Designing a nanobody against a Kocuria DNA-binding protein

The target is a DNA-binding protein from Kocuria, or possibly one domain of it.

Target sequence: MGDVVKFPAPEASSDLLWRESVGETLREERLDRGERIADVASRAGVAPQYLSEIERGRKDPSSEIFSAVAGALDLTVGEVARRAASNVDRGSLCLAA

The site combines an extended N-terminal segment, a helical face carrying glutamates and arginines, and a short C-terminal strand. The binder is a nanobody, and both chains are numbered sequentially, with no antibody scheme.

Starting binder: EVQLVESGGGLVQPGGSLRLSCAASGFTSYFYIDSWVRQAPGKGLEWVSYISSDGDYINYADSVKGRFTISRDNSKNTLYLQMNSLRAEDTASYYCARQRVFKPEEVVWGQGTLVTVSS

Predicted complex (target, then binder):
């Protein structure tokens, strides 16, 4: 399909979007590396369930935890932050086929 | 590989009800918006409803508000559209679509399921 479908944009707070974008960024990197939650969590020194909640946008990690998780994925804090900010800046689009 | 598969379409009388299903597989993102979009014969696409992945954001087109209910069952990776008080003008092919919140240009469409409302 090549049509554009317009609809009312969802409304979400910027704080929620940030937390979710960070979670998406970390999860994408972990999956790109083919790694399990348990393995990344072990390297980061966190419980697997806690990392899972971070990836789902349900937990707001401390700066120390954020740094440890990024490091376990061979990313700097700055790189994670830049990717997460880029995601939030895109905004919602109309559905396009 | 990602896939959306609609089912539940068919022939129904005016005033009747029908429930559409959309089974999702292969998706890895937790942050997405699912929509129902319909196309009546010879017409363009019309957005019907959306629901966010966590269920917190739901909306409907004015033409279906109060008659249709969108829902999801995350344990089954399935999106639903309950259609009540159906009218002839609801006759269309119904498509589900998934749009990632953080990569909105990457939309996945189902194949569609036909709903015919006729006496």
């Amino acid at each position: 399909m090549g049509d554009v479908v317009k609809f009312p944009a969802p409304e979400a707070s910027s704080d929620l979007l940030w937390r979710e974008s960070v979670g998406e960024t970390l999860r994408e990197e972990r999956l790109d590396r083919g790694e399990r939650i348990a393995d990344v969590a072990s390297r980061a020194g966190v419980a697997p369930q806690y990392l899972s909640e971070i990836e789902r946008g349900r937990k707001d990690p401390s700066s120390e935890i954020f740094s440890a998780v990024a490091g376990a994925l061979d990313l700097t804090v700055g790189e994670v932050a830049r990717r997460a900010a880029s995601n939030v800046d895109r905004g919602s689009l109309c559905l396009a086929a | 590989e990602v896939q959306l598969v609609e089912s539940g379409g068919g022939l129904v009388q005016p005033g009747g009800s029908l429930r559409l299903s959309c089974a999702a597989s292969g998706f890895t993102s937790y942050f997405y918006i699912d929509s129902w979009v319909r196309q009546a014969p010879g017409k363009g696409l019309e957005w019907v409803s959306y629901i966010s992945s966590d269920g917190d954001y739901i909306n409907y087109a004015d033409s279906v508000k109060g008659r249709f209910t969108i829902s999801r069952d995350n344990s089954k990776n399935t999106l639903y559209l309950q259609m009540n008080s159906l009218r002839a003008e609801d006759t269309a092919s119904y498509y589900c679509a998934r749009q990632r919140v953080f990569k909105p240009e990457e939309v996945v469409w189902g194949q569609g399921t036909l709903v015919t409302v006729s006496s």

Every structure and binding outcome here is computed, and none is measured. Each variant is built from the best design so far, the incumbent, and compared with it.

We begin with Q99T/F102Y in CDR3. The binder's Gln99 rests on target Leu95, while its Phe102 lies against target Leu17, Glu20, Ser21, Glu24 and Asn87 and makes a backbone hydrogen bond to Arg90. The predicted consequence for complex formation is a loss. The binder docks differently, with Thr99 against target Phe7 and Tyr102 hydrogen-bonded to target Arg83. These contacts apparently do not repay leaving the original site.

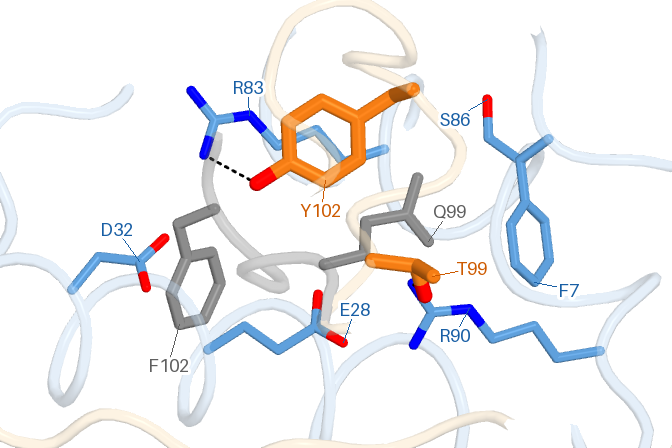
Q99T/F102Y near target Phe7, Arg83 and Arg90, with the old binder laid onto the new pose, old side chains gray, new ones orange and target residues blue. Only one of the repeated predictions is pictured each time, with dashes for its possible hydrogen bonds; a bond that most other predictions lack is treated as absent in the text.

The binder is next altered by F31Q/P104M. Phe31 in CDR1 covers target Glu20, Glu24 and Arg56, and Pro104 in CDR3 touches target Leu93. Its modelled grip is greatly loosened. No reliable pose emerges, so we can only infer that the flat ring, the proline's rigidity, or both are missed.

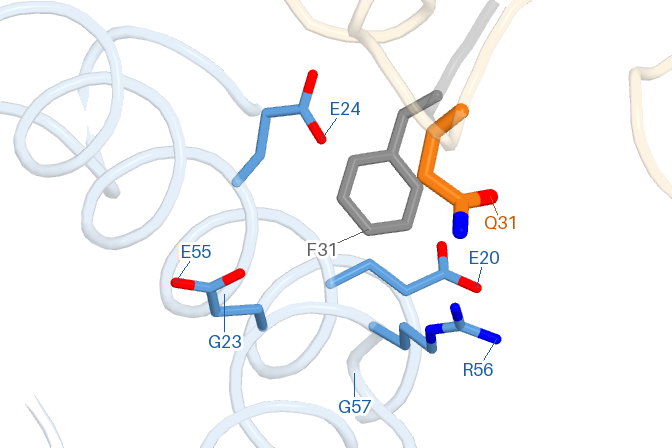
F31Q with target Glu20, Glu24 and Arg56.

In the I33L/S52R variant, the original Ile33 of CDR1 only grazes target Pro10, and Ser52 of CDR2 has no lasting partner. Predicted recognition improves over the incumbent. Leu33 reaches target Phe7 and Pro10, and Arg52 forms a salt bridge with target Glu20. The binder's Tyr57 gains target Leu16 but loses its bond to the Glu11 backbone, and its Thr28 leaves target Leu31. Better nonpolar fit and charge pairing may both help, especially as the binder's own Asp54 sits uncomfortably near Glu20. This variant becomes the incumbent.

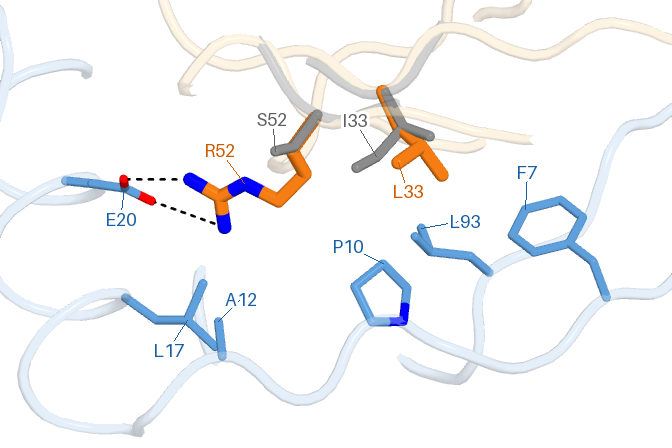
I33L/S52R with target Phe7, Pro10 and Glu20.

S29N/P104R replaces a CDR1 serine that hydrogen-bonds to target Glu24 and a proline now resting on target Arg90. Modelling suggests that the binder loses affinity. Asn29 merely brushes target Glu24 and Glu28, while Arg104 meets target Gly91 and bonds to the Ser92 backbone. The lost serine bond, or a positive charge placed near Arg90, may outweigh that addition.

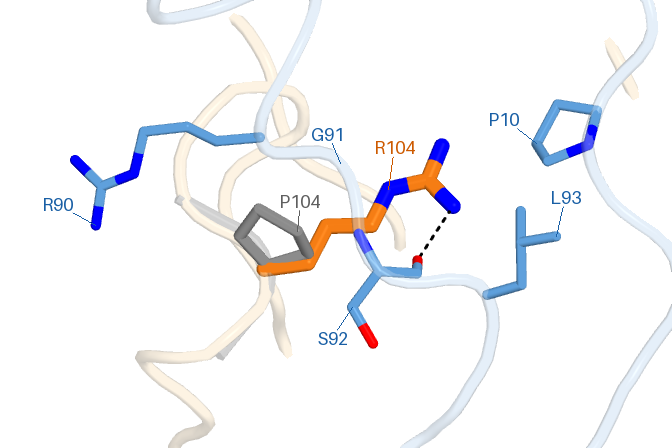
P104R with target Arg90, Gly91 and Ser92.

The F102Y/V107K variant changes the ring on the target's helical face and a CDR3 valine that touches target Leu95. It is predicted to be much the weaker binder, and has no dependable pose. A charged lysine is plausibly a poor neighbor for leucine, although the tyrosine could also be responsible.

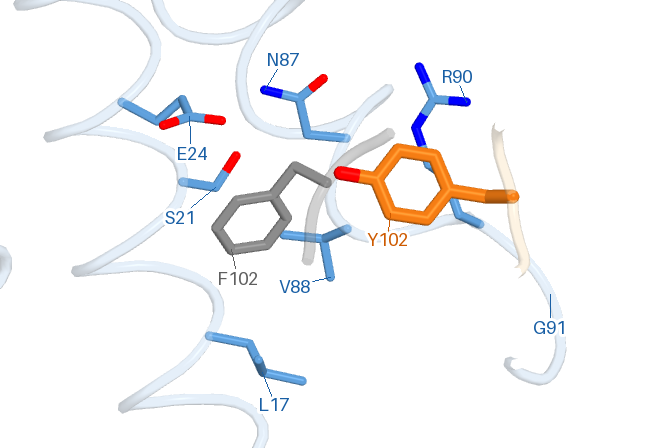
F102Y laid onto the earlier design's pose, with target Leu17, Ser21, Glu24 and Asn87.

Consider G55S/F102Y, which pairs the same ring substitution with one at a CDR2 glycine that has no steady target contact. Predicted affinity is sharply lowered. Ser55 finds no partner either. Tyr102 hydrogen-bonds to target Glu20 and the Leu17 backbone, but lacks the phenylalanine's contacts with Glu24 and Arg90. The binder's Tyr57 trades target Leu16 for the Glu11 backbone, and its Trp47 gains target Val5. The contacts do not readily explain so large a drop, but they show that new hydrogen bonds need not bring improvement.

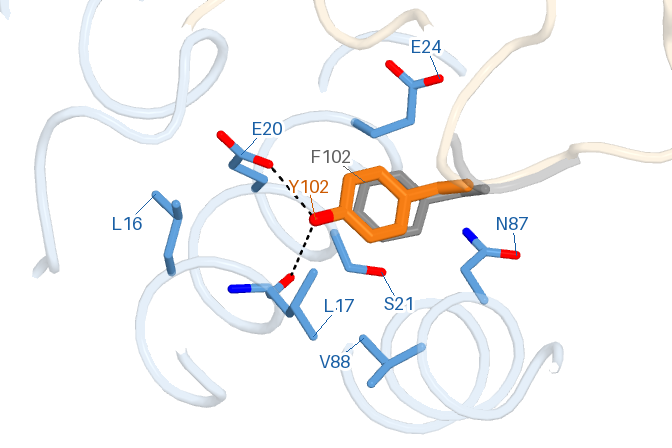
F102Y with target Leu17, Glu20, Ser21 and Asn87.

Q99T/V107K changes two binder residues touching target Leu95, of which Gln99 also bonds to the target's Cys94 backbone in this incumbent. The computed result for complex formation is a large loss. No credible pose is found. Threonine may be too short to reach the strand, and lysine again puts charge beside a nonpolar side chain.

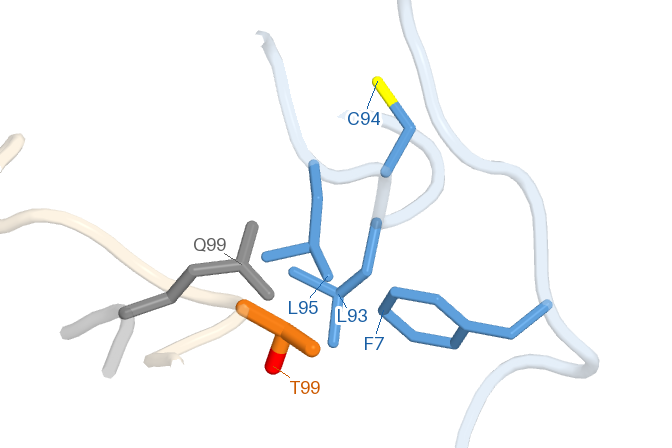
Q99T laid onto the earlier design's pose, with target Cys94 and Leu95.

Q99T/F102Y is now applied to the incumbent carrying Leu33 and Arg52, replacing the glutamine at target Cys94 and Leu95 and the ring beside target Leu17. The predicted grip is greatly loosened, and the complex has no trustworthy pose. The earlier gains evidently cannot offset changing both contacts.

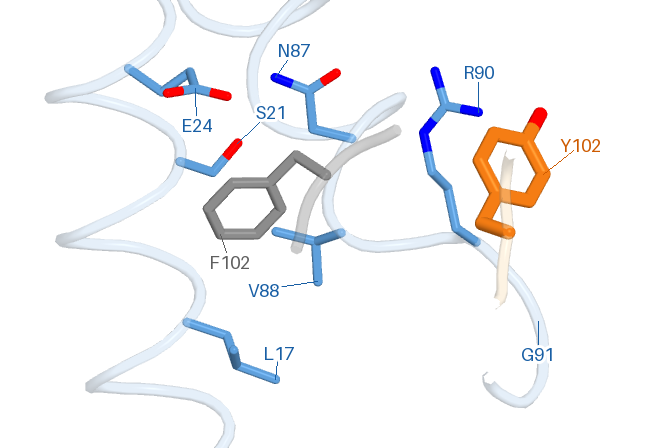
F102Y laid onto the earlier design's pose, with target Leu17, Glu24 and Asn87.

In the L33M/F102R variant, the leucine against target Phe7 and Pro10 changes along with Phe102 on the helical face. Modelled recognition is far poorer than the incumbent's, with no settled pose. Arginine might seem suited to the nearby glutamates, but the ring also covers target Leu17, and a flexible charged chain probably replaces that fit badly. Methionine may share the blame.

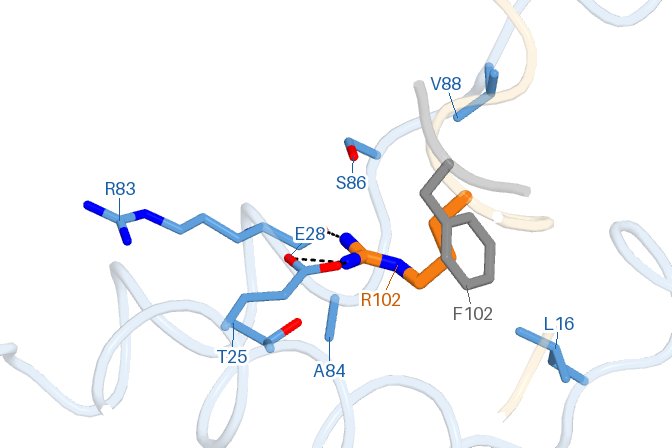
F102R with target Glu28, Arg83 and Val88.

S29A/Y50F removes hydroxyls from the binder. Ser29 bonds to target Glu24, while Tyr50 in CDR2 lies against target Phe7 and Pro10 and bonds to the Pro8 backbone. Modelling suggests a large loss of affinity. Ala29 only skims target Arg27, and Phe50 keeps just Phe7. The binder's Leu33 loses Pro10 and its Trp109 loses target Leu95 and Ala96, although its Trp47 gains target Val5 and its Lys103 pairs with target Glu28. The hydroxyls may hold the surrounding contacts in register.

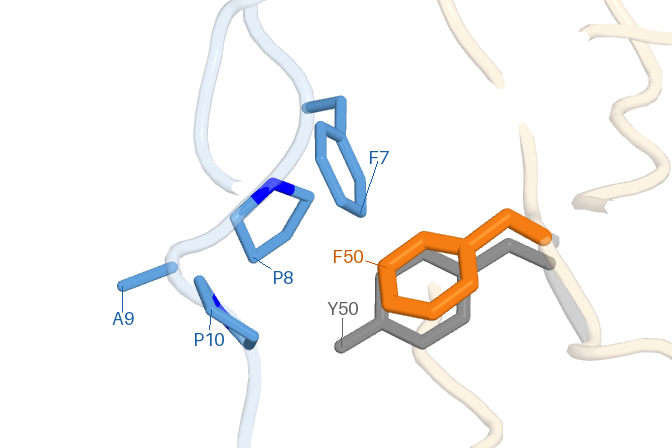
Y50F with target Phe7, Pro8 and Pro10.

The S35V/Y57I variant replaces a CDR1 serine at the edge of target Leu95 and a CDR2 tyrosine spanning target Glu11, Ala12 and Leu16. It is predicted to be the stronger binder. Val35 settles against Leu95, and Ile57 against target Pro10 and Ala12, while the binder's Ala97 loses Leu95. Both branched side chains plausibly suit these nonpolar surfaces, though their contributions cannot be separated. This variant becomes the incumbent, retaining Leu33 and Arg52.

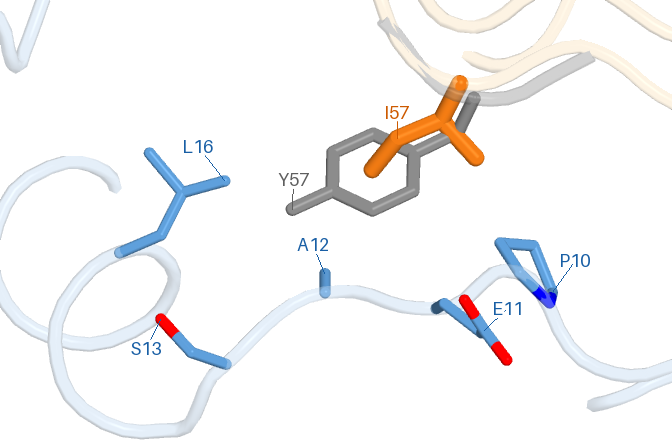
Y57I with target Pro10, Ala12 and Leu16.

Consider L33M/Q99M, where the binder's leucine touches target Phe7 and Pro10 and its glutamine engages target Cys94 and Leu95. Expected affinity falls steeply. The methionines keep the nonpolar contacts, but the bond to Cys94 disappears, as does one from the binder's Tyr50 to the target's Ala9 backbone. Nonpolar contact alone seems a poor replacement for these backbone bonds.

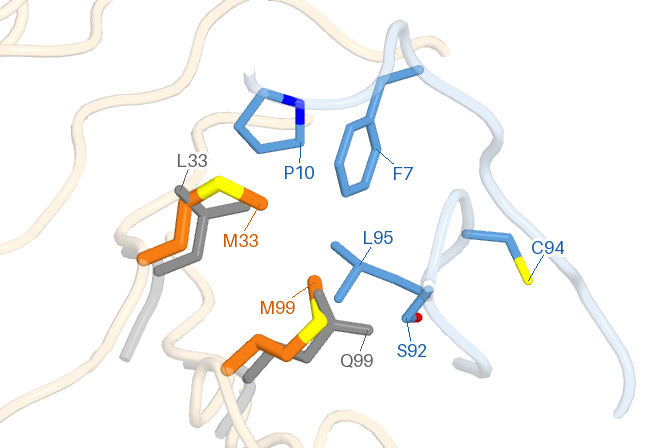
L33M/Q99M with target Phe7, Pro10, Cys94 and Leu95.

R52V/K103F replaces the arginine paired with target Glu20 and a CDR3 lysine that hardly reaches target Arg90. The predicted effect on complex formation is a large loss. Val52 touches target Pro10 and the binder's Val35 gains target Phe7, but Phe103 only grazes target Glu24, Asn87 and Arg90. A likely cost is the missing salt bridge, which would leave the binder's Asp54 and target Glu20 without a balancing charge.

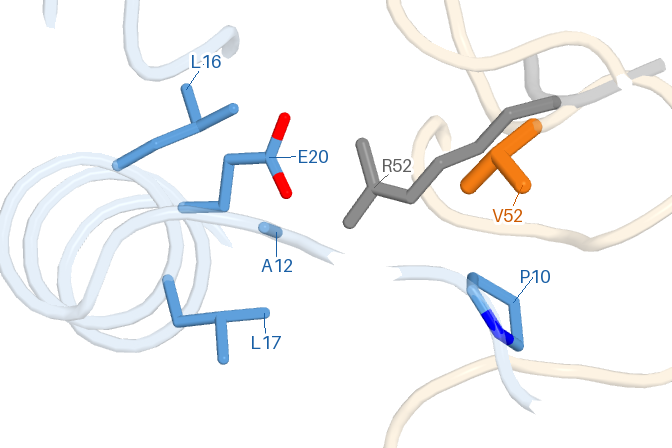
R52V with target Pro10 and Glu20.

The binder is then altered in CDR1 by T28I/L33H. Thr28 bonds through its backbone to target Arg27, and Leu33 touches target Phe7 and Pro10. The modelled grip is much loosened. Ile28 preserves the backbone bond, while His33 keeps Pro10 but exchanges Phe7 for target Leu93. The binder's Tyr30 loses its hydrogen bond to target Arg56, although its Val35 gains Phe7 and its Lys103 pairs with target Glu28. A polar ring may fit this nonpolar patch less well than leucine.

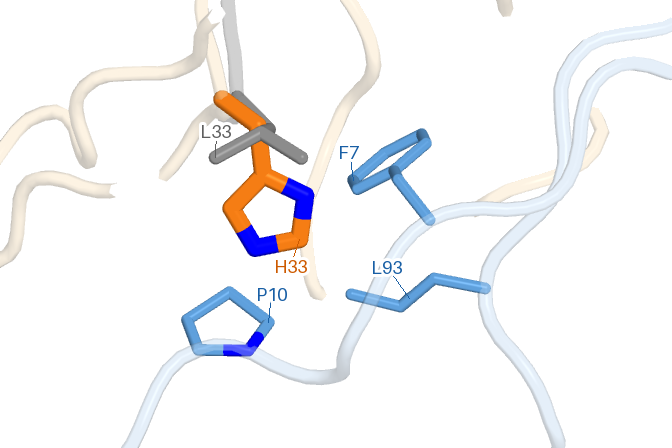
L33H with target Phe7, Pro10 and Leu93.

In the V35D/Y50D variant, aspartates replace the valine on target Leu95 and the tyrosine lying along target Phe7 to Pro10. Predicted recognition is far poorer. Asp35 has no stable contact and Asp50 scarcely meets target Pro8. The binder's Leu33 loses Phe7 and Pro10, and its Ile57 also loses Pro10. Carboxylates are costly to strip of water, and these surfaces offer no opposite charge in return.

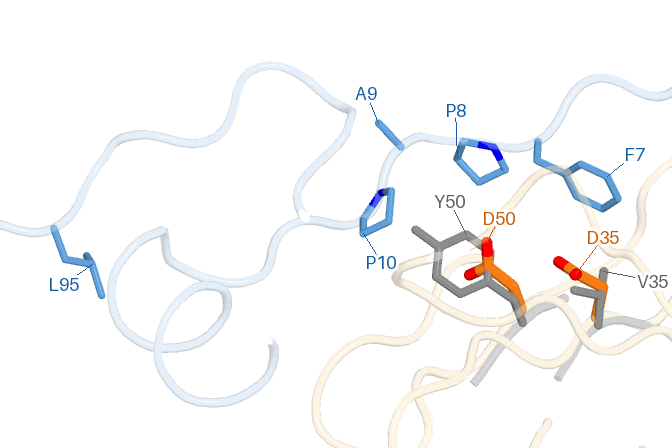
V35D/Y50D with target Phe7, Pro8, Pro10 and Leu95.

Y50L/R100S changes that same tyrosine and a CDR3 arginine that forms salt bridges with target Glu24 and Glu28. Modelling suggests that the binder loses affinity. Leu50 retains only target Phe7, and Ser100 has no lasting contact. The binder's Lys103 pairs with Glu28, perhaps softening the loss of the arginine and of the tyrosine's backbone bonds.

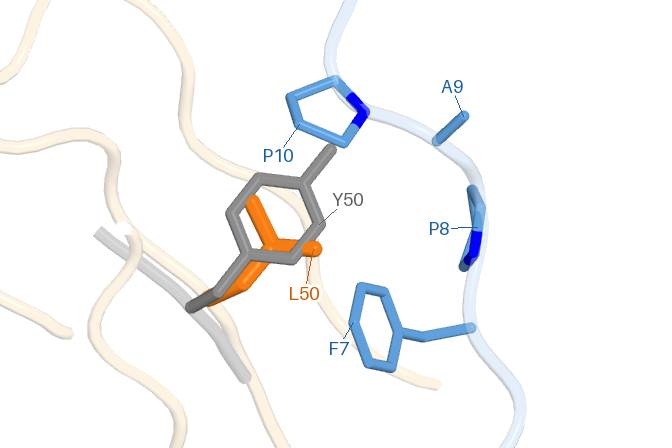
Y50L with target Phe7, Pro8, Ala9 and Pro10.

The best design overall therefore carries I33L/S35V/S52R/Y57I. It is predicted to bind far better than the starting nanobody, with a confidently modelled interface.

Final binder: EVQLVESGGGLVQPGGSLRLSCAASGFTSYFYLDVWVRQAPGKGLEWVSYIRSDGDIINYADSVKGRFTISRDNSKNTLYLQMNSLRAEDTASYYCARQRVFKPEEVVWGQGTLVTVSS

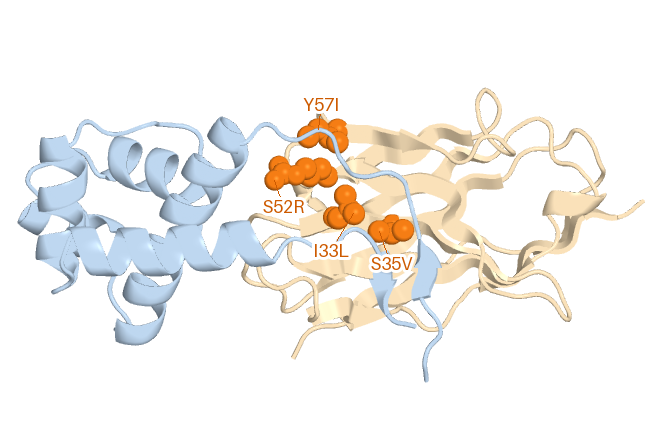
The final complex, with the target pale blue, the binder pale orange and side chains differing from the start as orange spheres.

Because substitutions came in pairs, the preferences at single positions are inferences. Along the target's N-terminal segment, the predictions favor nonpolar binder side chains: Leu33 on Phe7 and Pro10, Ile57 on Pro10 and Ala12, and framework Val37, Leu45 and Trp47 around Val5 to Pro8. The binder's Tyr50 supplies both a ring and hydrogen bonding to this segment's backbone. At the C-terminal strand, they favor the binder's Val35, Val107 and Trp109 around target Leu95, with its Gln99 bonding to the Cys94 backbone.

On the helical face, they favor the binder's aromatic Tyr30, Phe31 and Phe102, its small hydrogen-bonding Ser29, and complementary charges: Arg52 for target Glu20, Arg100 for target Glu24 and Glu28, and Glu105 for target Arg90, where the binder's Pro104 also rests. They disfavor charge against the nonpolar patches, methionine or histidine at binder position 33, tyrosine or arginine at 102, and substitutions that surrender the arginine salt bridges or the backbone bonds made by Tyr50 and Gln99.